Client: My target is a surface antigen from Povalibacter: MNTRVLLSALAMSTVLLSSGASAAGLGFLKNSPLYYFTQADMKLMNEAARAVLDAPEPHGQREWKNPKTGYSGKVESLGNFRSADGETCRKLKLWNQAKGIESESVFPVCKTEKGDWQLASGKELTKV

The starting nanobody is: QVQLVESGGGLVQAGGSLRLSCAASGRTSSIYYMGWFRQAPGKEREFVAAISRSGSSKYYADSVKGRFTISRDNAKNTVYLQMNSLKPEDTAVYYCAAFGLSSDSSSLGLFLFYWGQGTQVTVSS

Predicted starting complex, target first:
């Protein structure tokens, strides 16, 4: 894994998780490995995310790789959180790579009453 | 399921203008971001512009900044790309895209791009 690109010279410039956790910023769409992902790459990434979210461990992680494209990533839970509304939440750190481009972003997600996960951008989350 | 339908493409002379529209339908409440990408023959797909669900945040590729304007009509779930001062290098298929969460409880796809079929923009010199 090439840590120089992972140094996220782009991501480290911000005050850590607070700026990445908002996910409201659209800058990650401008130069992201996600643009190159095929349907199969997206499925592998989302299956890894689901596995981490469904696991009881507060800091679970899962790597994925598509041998056909050579693209890969890692999903990591940064712990358990509660929203002000009492929702069960986790912060997912996603690292992805494609075509020599890497990115790392944190996406807060909260479980709805129906049991589905939704992006929780803009919510204040308290670590449990 | 989200469906995206683009319109407004065509042939225009350099210096001219076009306005692209992208109407979203289906489970549009799961969409967090919408935008435009383009692909010229023999080139990789590239980002053009994006807008947040509220319309409060907008981003542009450097190559289009100052010439293109993205906007949305939330009542119609429609995003527009106003393209001014068009150049031959803007010739491409333009794709509407939406970024959101899958809400299918049977197989969670947290991050999903929805893509339209594309609309051709050709800028003659």
């Amino acid at each position: 894994m090439n840590t120089r690109v992972l140094l996220s010279a782009l991501a480290m410039s911000t005050v850590l998780l607070s700026s990445g956790a908002s996910a409201a910023g659209l800058g990650f769409l401008k130069n992201s490995p996600l643009y190159y992902f095929t349907q199969a790459d997206m499925k592998l990434m989302n299956e890894a995310a689901r596995a981490v979210l469904d696991a009881p461990e507060p800091h679970g992680q899962r790597e994925w790789k598509n041998p056909k494209t050579g693209y890969s990533g890692k999903v990591e839970s940064l712990g358990n959180f509660r929203s002000a509304d009492g929702e069960t939440c986790r912060k997912l750190k996603l690292w992805n790579q494609a075509k020599g481009i890497e990115s790392e972003s944190v996406f807060p997600v909260c479980k709805t009453e129906k049991g589905d996960w939704q992006l929780a951008s803009g919510k204040e989350l308290t670590k449990v | 399921q989200v469906q995206l339908v683009e319109s407004g493409g065509g042939l225009v002379q350099a210096g001219g203008s076009l306005r692209l529209s992208c109407a979203a339908s289906g489970r549009t409440s799961s969409i967090y971001y919408m935008g435009w990408f383009r692909q010229a023959p023999g080139k990789e797909r590239e980002f053009v512009a994006a807008i947040s669900r509220s319309g409060s945040s907008k981003y542009y590729a450097d190559s289009v900044k100052g010439r293109f304007t993205i906007s949305r009509d939330n009542a119609k779930n429609t995003v527009y790309l106003q393209m001014n001062s068009l150049k031959p290098e803007d010739t491409a298929v333009y794709y509407c895209a939406a970024f959101g969460l899958s809400s299918d409880s049977s197989s969670l796809g947290l991050f999903l791009f929805y893509w339209g079929q594309g609309t051709q923009v050709t800028v003659s010199s």

How does it sit?

Consultant: All structures and binding outcomes here are computer predictions, not measurements. Numbering is sequential along each chain rather than by an antibody scheme.

The binder's CDR3 lies against the target's helix around Asn46 and nearby strands. CDR1 and CDR2 meet the target's Leu26 to Phe28 stretch, while framework Glu44 forms a salt bridge with target Lys99.

Client: What does Phe111Ile do in CDR3?

Consultant: It is predicted to bind more weakly than the start. Phe111 rests against target Met45, Leu94 and Phe107, with a backbone hydrogen bond to Asn46. Isoleucine may fill that hydrophobic pocket poorly, though the design has no reliable pose to check.

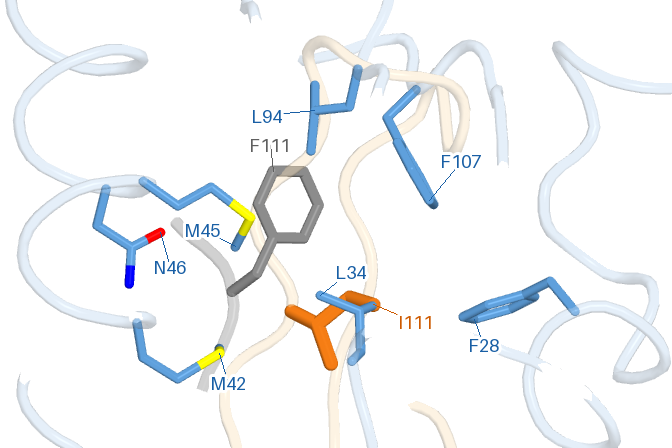
Phe111Ile is overlaid on the earlier pose, with the old side chain gray, the new one orange and target residues, including Met45, Leu94 and Phe107, blue. These views use one predicted model apiece and draw its polar contacts as dashes; a bond that most other predictions lack is treated as absent in the text.

Client: And Ser107Phe, in the same loop?

Consultant: Predicted binding weakens. Ser107 has no lasting target contact, and the new design cannot be placed confidently, so contacts do not explain the loss.

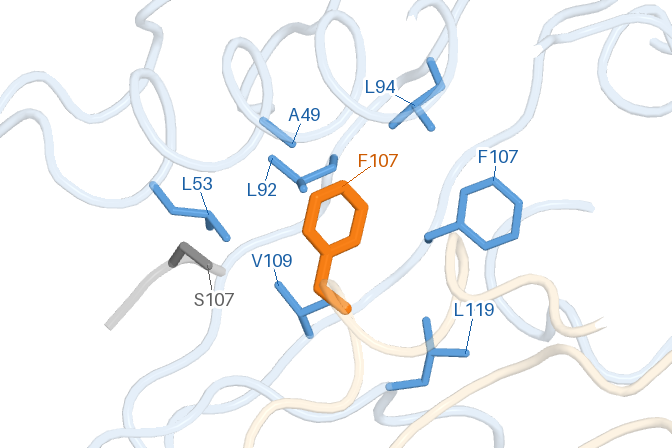
Ser107Phe is overlaid on the earlier pose near target Ala49, Leu53 and Leu92.

Client: How about Leu110Tyr?

Consultant: This design is expected to bind more weakly. Leu110 touches target Ala49 and Leu53, and its backbone bonds to Asn46. Tyrosine may fit that helix less well, but its placement is uncertain.

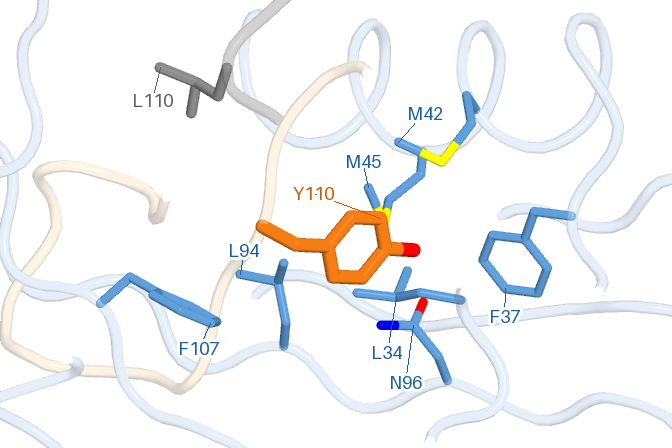
Leu110Tyr is overlaid on the earlier pose near target Leu34, Met42 and Met45.

Client: What about Gly109Leu?

Consultant: Modelled binding is weaker. Gly109 only grazes target Asn46, and leucine leaves no dependable pose. The loop may need glycine's small size or flexibility.

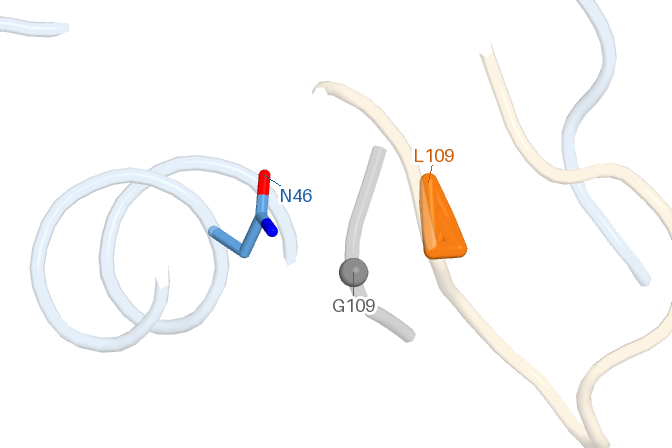
Gly109Leu is shown beside target Asn46.

Client: How does Ala50Lys fare in CDR2?

Consultant: It is predicted to bind more weakly. Ala50 sits just within reach of target Leu26 and Leu29. The new pose is unresolved, but a long, charged side chain plausibly suits those oily neighbours poorly.

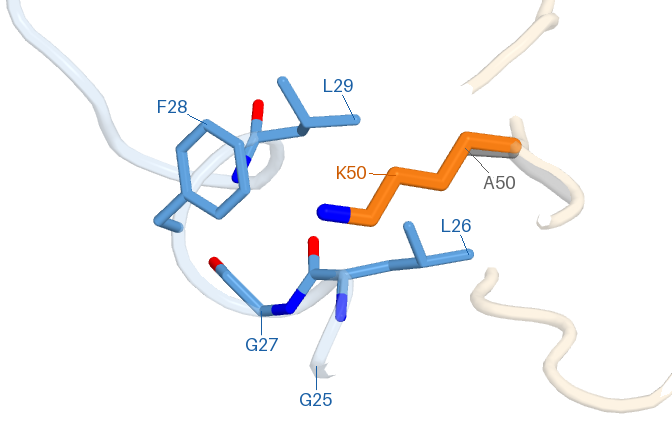
Ala50Lys is overlaid on the earlier pose near target Leu26 and Leu29.

Client: Back in CDR3, what does Phe111Leu do?

Consultant: It weakens predicted binding, with no settled pose. Leucine is still hydrophobic, so the target's Met45, Leu94 and Phe107 may require the ring's size or flatness too.

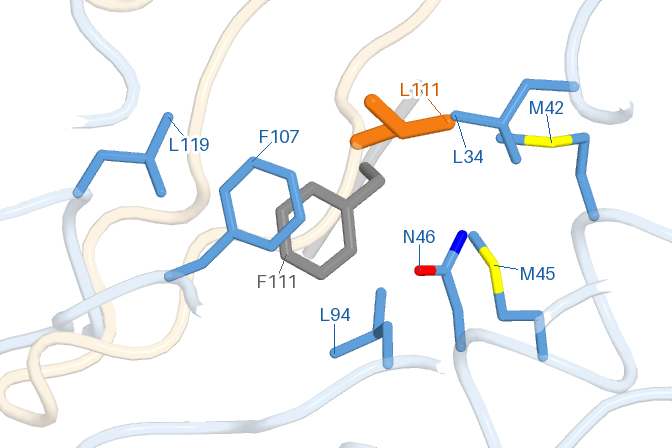
Phe111Leu is overlaid on the earlier pose among target Met45, Leu94 and Phe107.

Client: And Phe111Tyr?

Consultant: Weaker binding is predicted, again without a trustworthy pose. Tyrosine keeps the ring but adds a hydroxyl, which is costly to bury without a partner. Together, these replacements suggest the pocket prefers a nonpolar aromatic.

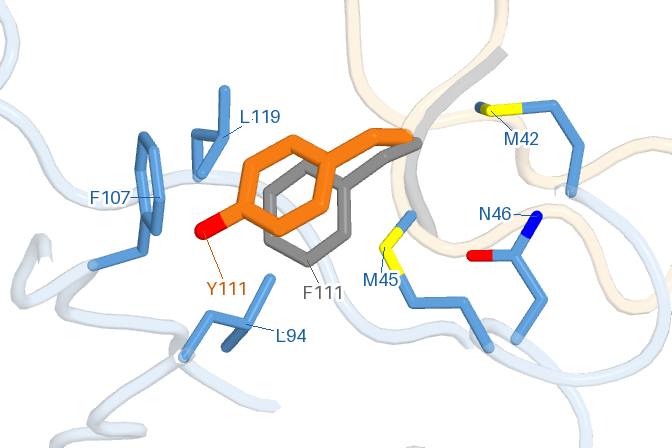
Phe111Tyr is overlaid on the earlier pose among target Met45, Asn46 and Phe107.

Client: What happens with Leu108Tyr?

Consultant: Predicted binding is about the same. Leucine's contact with target Arg50 gives way to a hydrogen bond to target Gln39's backbone, and the pose shifts. The replacement is not kept.

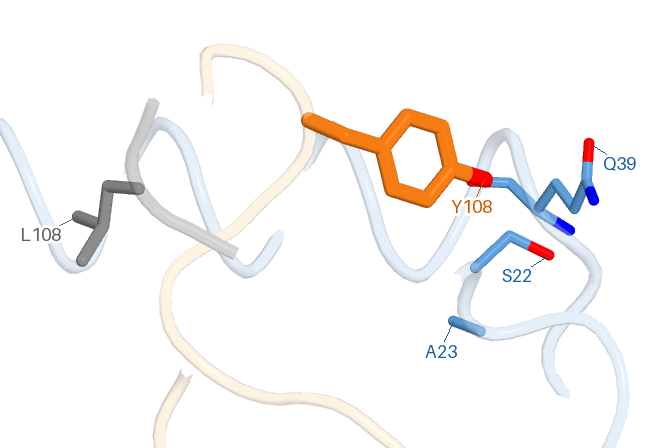
Leu108Tyr is shown near target Gln39, with the old binder overlaid on the new pose.

Client: What about Tyr33Ser in CDR1?

Consultant: The design is modelled to bind more weakly. Tyr33 lies against target Leu26 and Phe28. Serine may be too short to reach them, although no clear pose emerges.

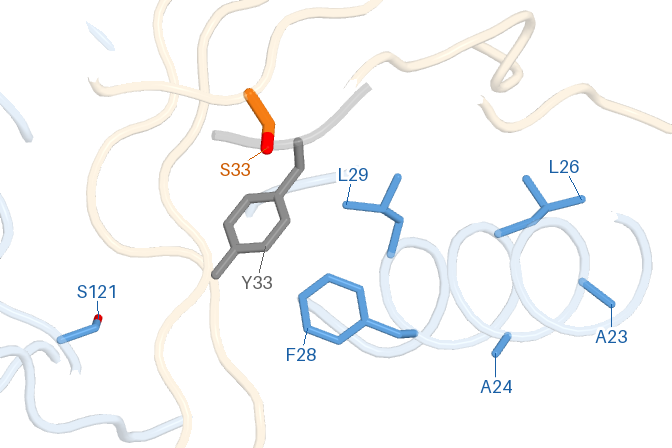
Tyr33Ser is shown with target Leu26, Phe28 and Leu29.

Client: And Lys58Trp in CDR2?

Consultant: Computed binding is essentially unchanged. Either side chain merely brushes target Leu26. Binder Arg45 gains contact with target Tyr35, without evident benefit, and Lys58 stays.

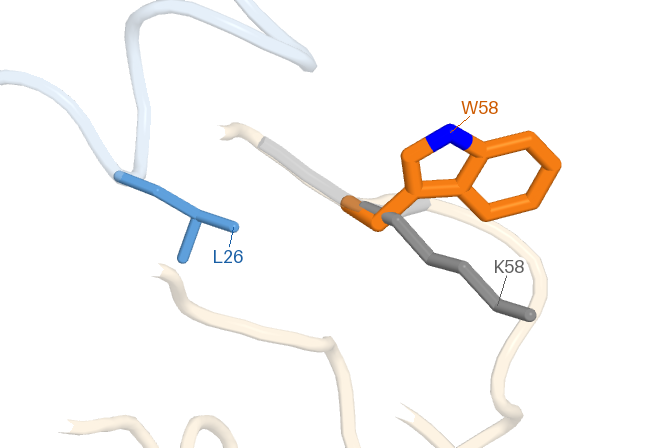
Lys58Trp is shown near target Leu26, with the old binder overlaid on the new pose.

Client: How does Leu110Asn do?

Consultant: It is predicted to bind more weakly, and its pose is uncertain. Like tyrosine, asparagine brings a polar group, so target Ala49 and Leu53 may prefer an aliphatic partner.

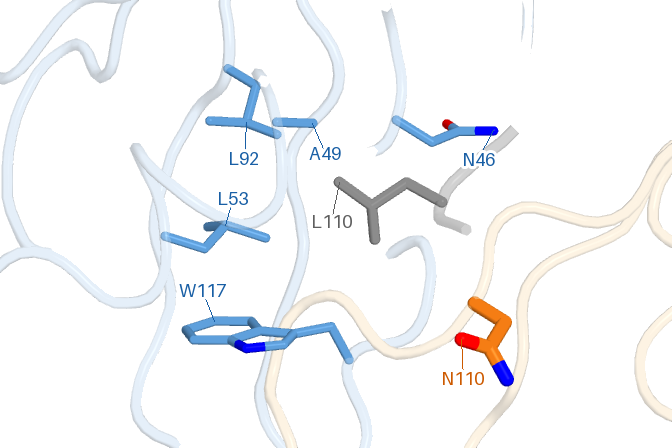
Leu110Asn is overlaid on the earlier pose near target Asn46, Ala49 and Leu53.

Client: What about Tyr33Asn?

Consultant: Expected binding weakens, with no convincing pose. Like serine, asparagine may give up the packing against target Leu26 and Phe28 without supplying a substitute.

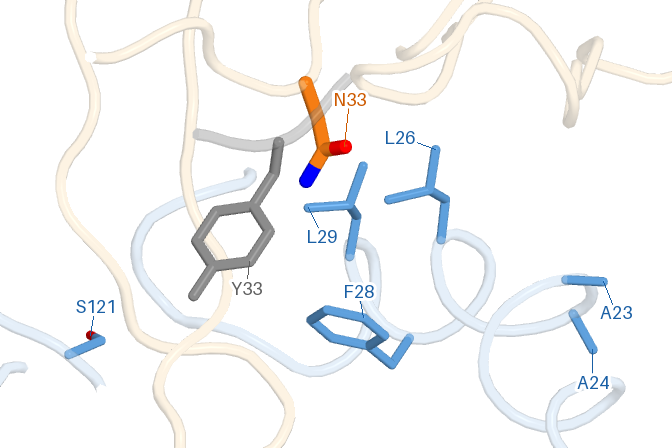
Tyr33Asn is shown with target Leu26, Phe28 and Leu29.

Client: And Leu108Ile?

Consultant: Predicted binding holds level, so the start remains the running best. Isoleucine loses the contact with target Arg50 and forms no steady new one. As with tyrosine here, that contact seems dispensable.

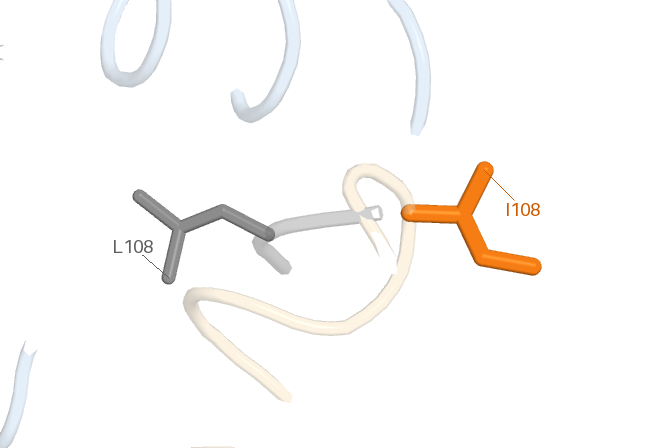
Leu108Ile is shown with the old binder overlaid on the new pose and no target residue close enough to draw.

Client: What does Tyr33Glu do?

Consultant: It is predicted to bind more tightly and becomes the running best. Glu33 keeps contact with target Phe28, trades Leu26 for Leu29, and hydrogen-bonds to Leu29's backbone. Glutamate reaches further than serine or asparagine, which may let it both pack and accept that bond.

Elsewhere, binder Phe37 gains target Leu29, and binder Ser103 replaces Leu101 against target Gln118. Binder Lys65 also nears target Lys30, a potentially unfavorable pairing of like charges.

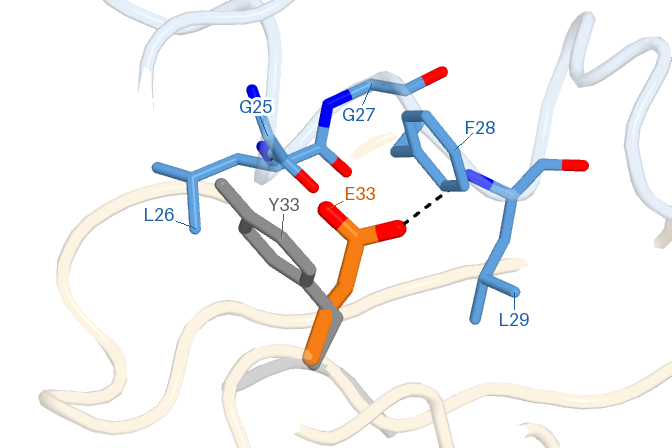
Tyr33Glu is shown near target Phe28 and Leu29, with the old binder overlaid on the new pose.

Client: With Glu33 in place, what about Phe113Leu in CDR3?

Consultant: Tighter binding is predicted, and the replacement is carried forward. Phe113 was touching target Phe28, Leu29 and Leu34, whereas leucine meets Tyr35. The smaller side chain may let the surfaces settle together better, though contacts alone do not establish why.

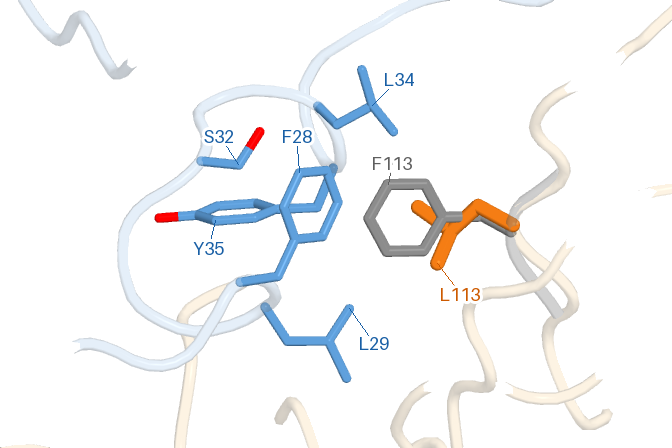
Phe113Leu is shown with target Phe28, Leu29, Leu34 and Tyr35.

Client: And Phe99Leu, also in CDR3?

Consultant: That design is predicted to bind far more weakly, so Phe99 stays. Its ring spans target Phe28, Leu34 and Phe107, while leucine retains only Phe28. The ring probably ties together hydrophobic groups from a loop, a helix and a strand.

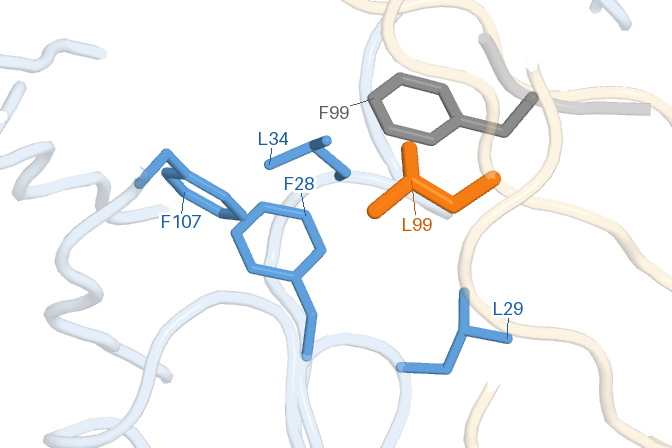
Phe99Leu is shown with target Phe28, Leu34 and Phe107.

Client: How does Glu33Ala fare?

Consultant: Modelled binding is weaker, and Glu33 is retained. In the running best, glutamate lies along target Gly27, Phe28 and Leu29, bonding to the backbone of the latter two. Alanine only skims target Leu26 and Leu29, supporting the idea that reach and hydrogen bonding matter. Binder Phe37, Tyr60 and Phe111 also lose contacts with target Leu29, Lys30 and Leu92, respectively.

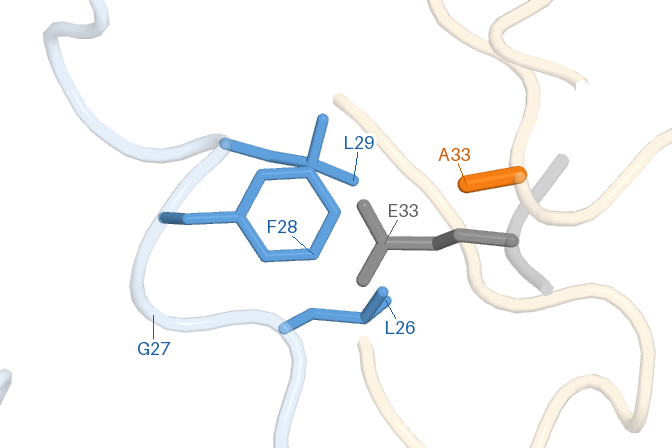
Glu33Ala is shown with target Gly27, Phe28 and Leu29.

Client: What about Leu101Ile in CDR3?

Consultant: It is predicted to bind far more tightly and is kept. Leucine touched target Gln118 and Leu119. Isoleucine nestles against target Phe107 and Leu119 and forms a backbone-to-backbone hydrogen bond with Leu119. Branching near the backbone favors an extended conformation, which may help CDR3 pair with the target's strand.

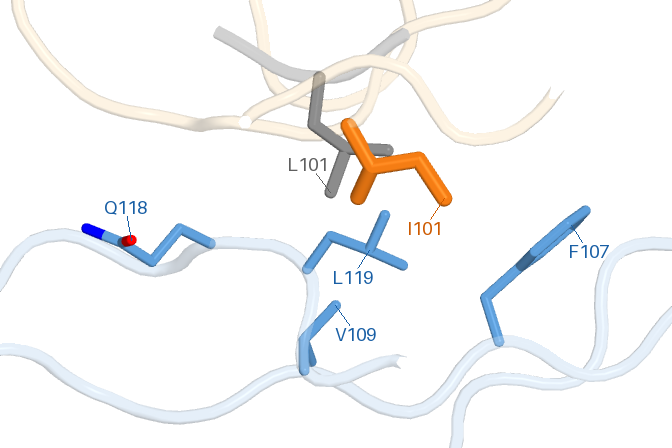
Leu101Ile is shown with target Phe107, Gln118 and Leu119.

Client: Which design is best overall?

Consultant: The one combining Tyr33Glu, Phe113Leu and Leu101Ile. It has a confidently modelled interface and is predicted to bind far more tightly than the start.

Its sequence is: QVQLVESGGGLVQAGGSLRLSCAASGRTSSIYEMGWFRQAPGKEREFVAAISRSGSSKYYADSVKGRFTISRDNAKNTVYLQMNSLKPEDTAVYYCAAFGISSDSSSLGLFLLYWGQGTQVTVSS

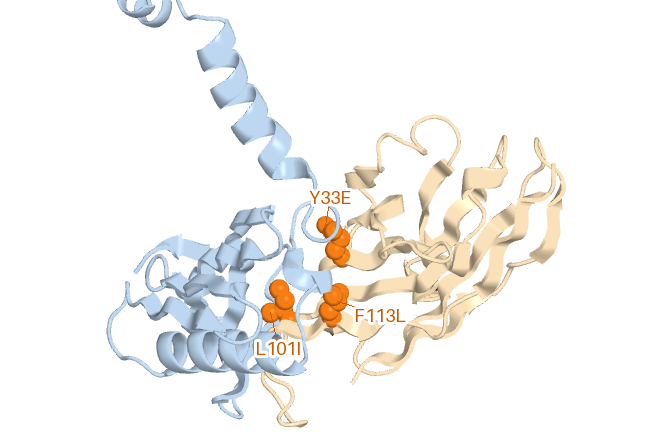
The whole complex shows the target in pale blue and the binder in pale orange, with binder Glu33, Ile101 and Leu113 as orange spheres.

Client: So what does this target want from a binder?

Consultant: The predictions favor a hydrophobic core flanked by backbone hydrogen bonds. Phenylalanine suits binder positions 99 and 111, both against target Phe107. Isoleucine at 101 pairs with target Leu119, while binder Ser103 extends the pairing to target Trp117. Glutamate at 33 engages the backbone of target Phe28 and Leu29. Leucine suits 110, by target Asn46 and Trp117, and 113, against target Tyr35.

The replacements tried at binder positions 58 and 108 make little difference. The predictions disfavor short side chains at 33, leucine at 99, aliphatic residues or tyrosine at 111, and tyrosine or asparagine at 110. They also favor keeping the binder's Ala50, Ser107 and Gly109 over the bulkier replacements tried there.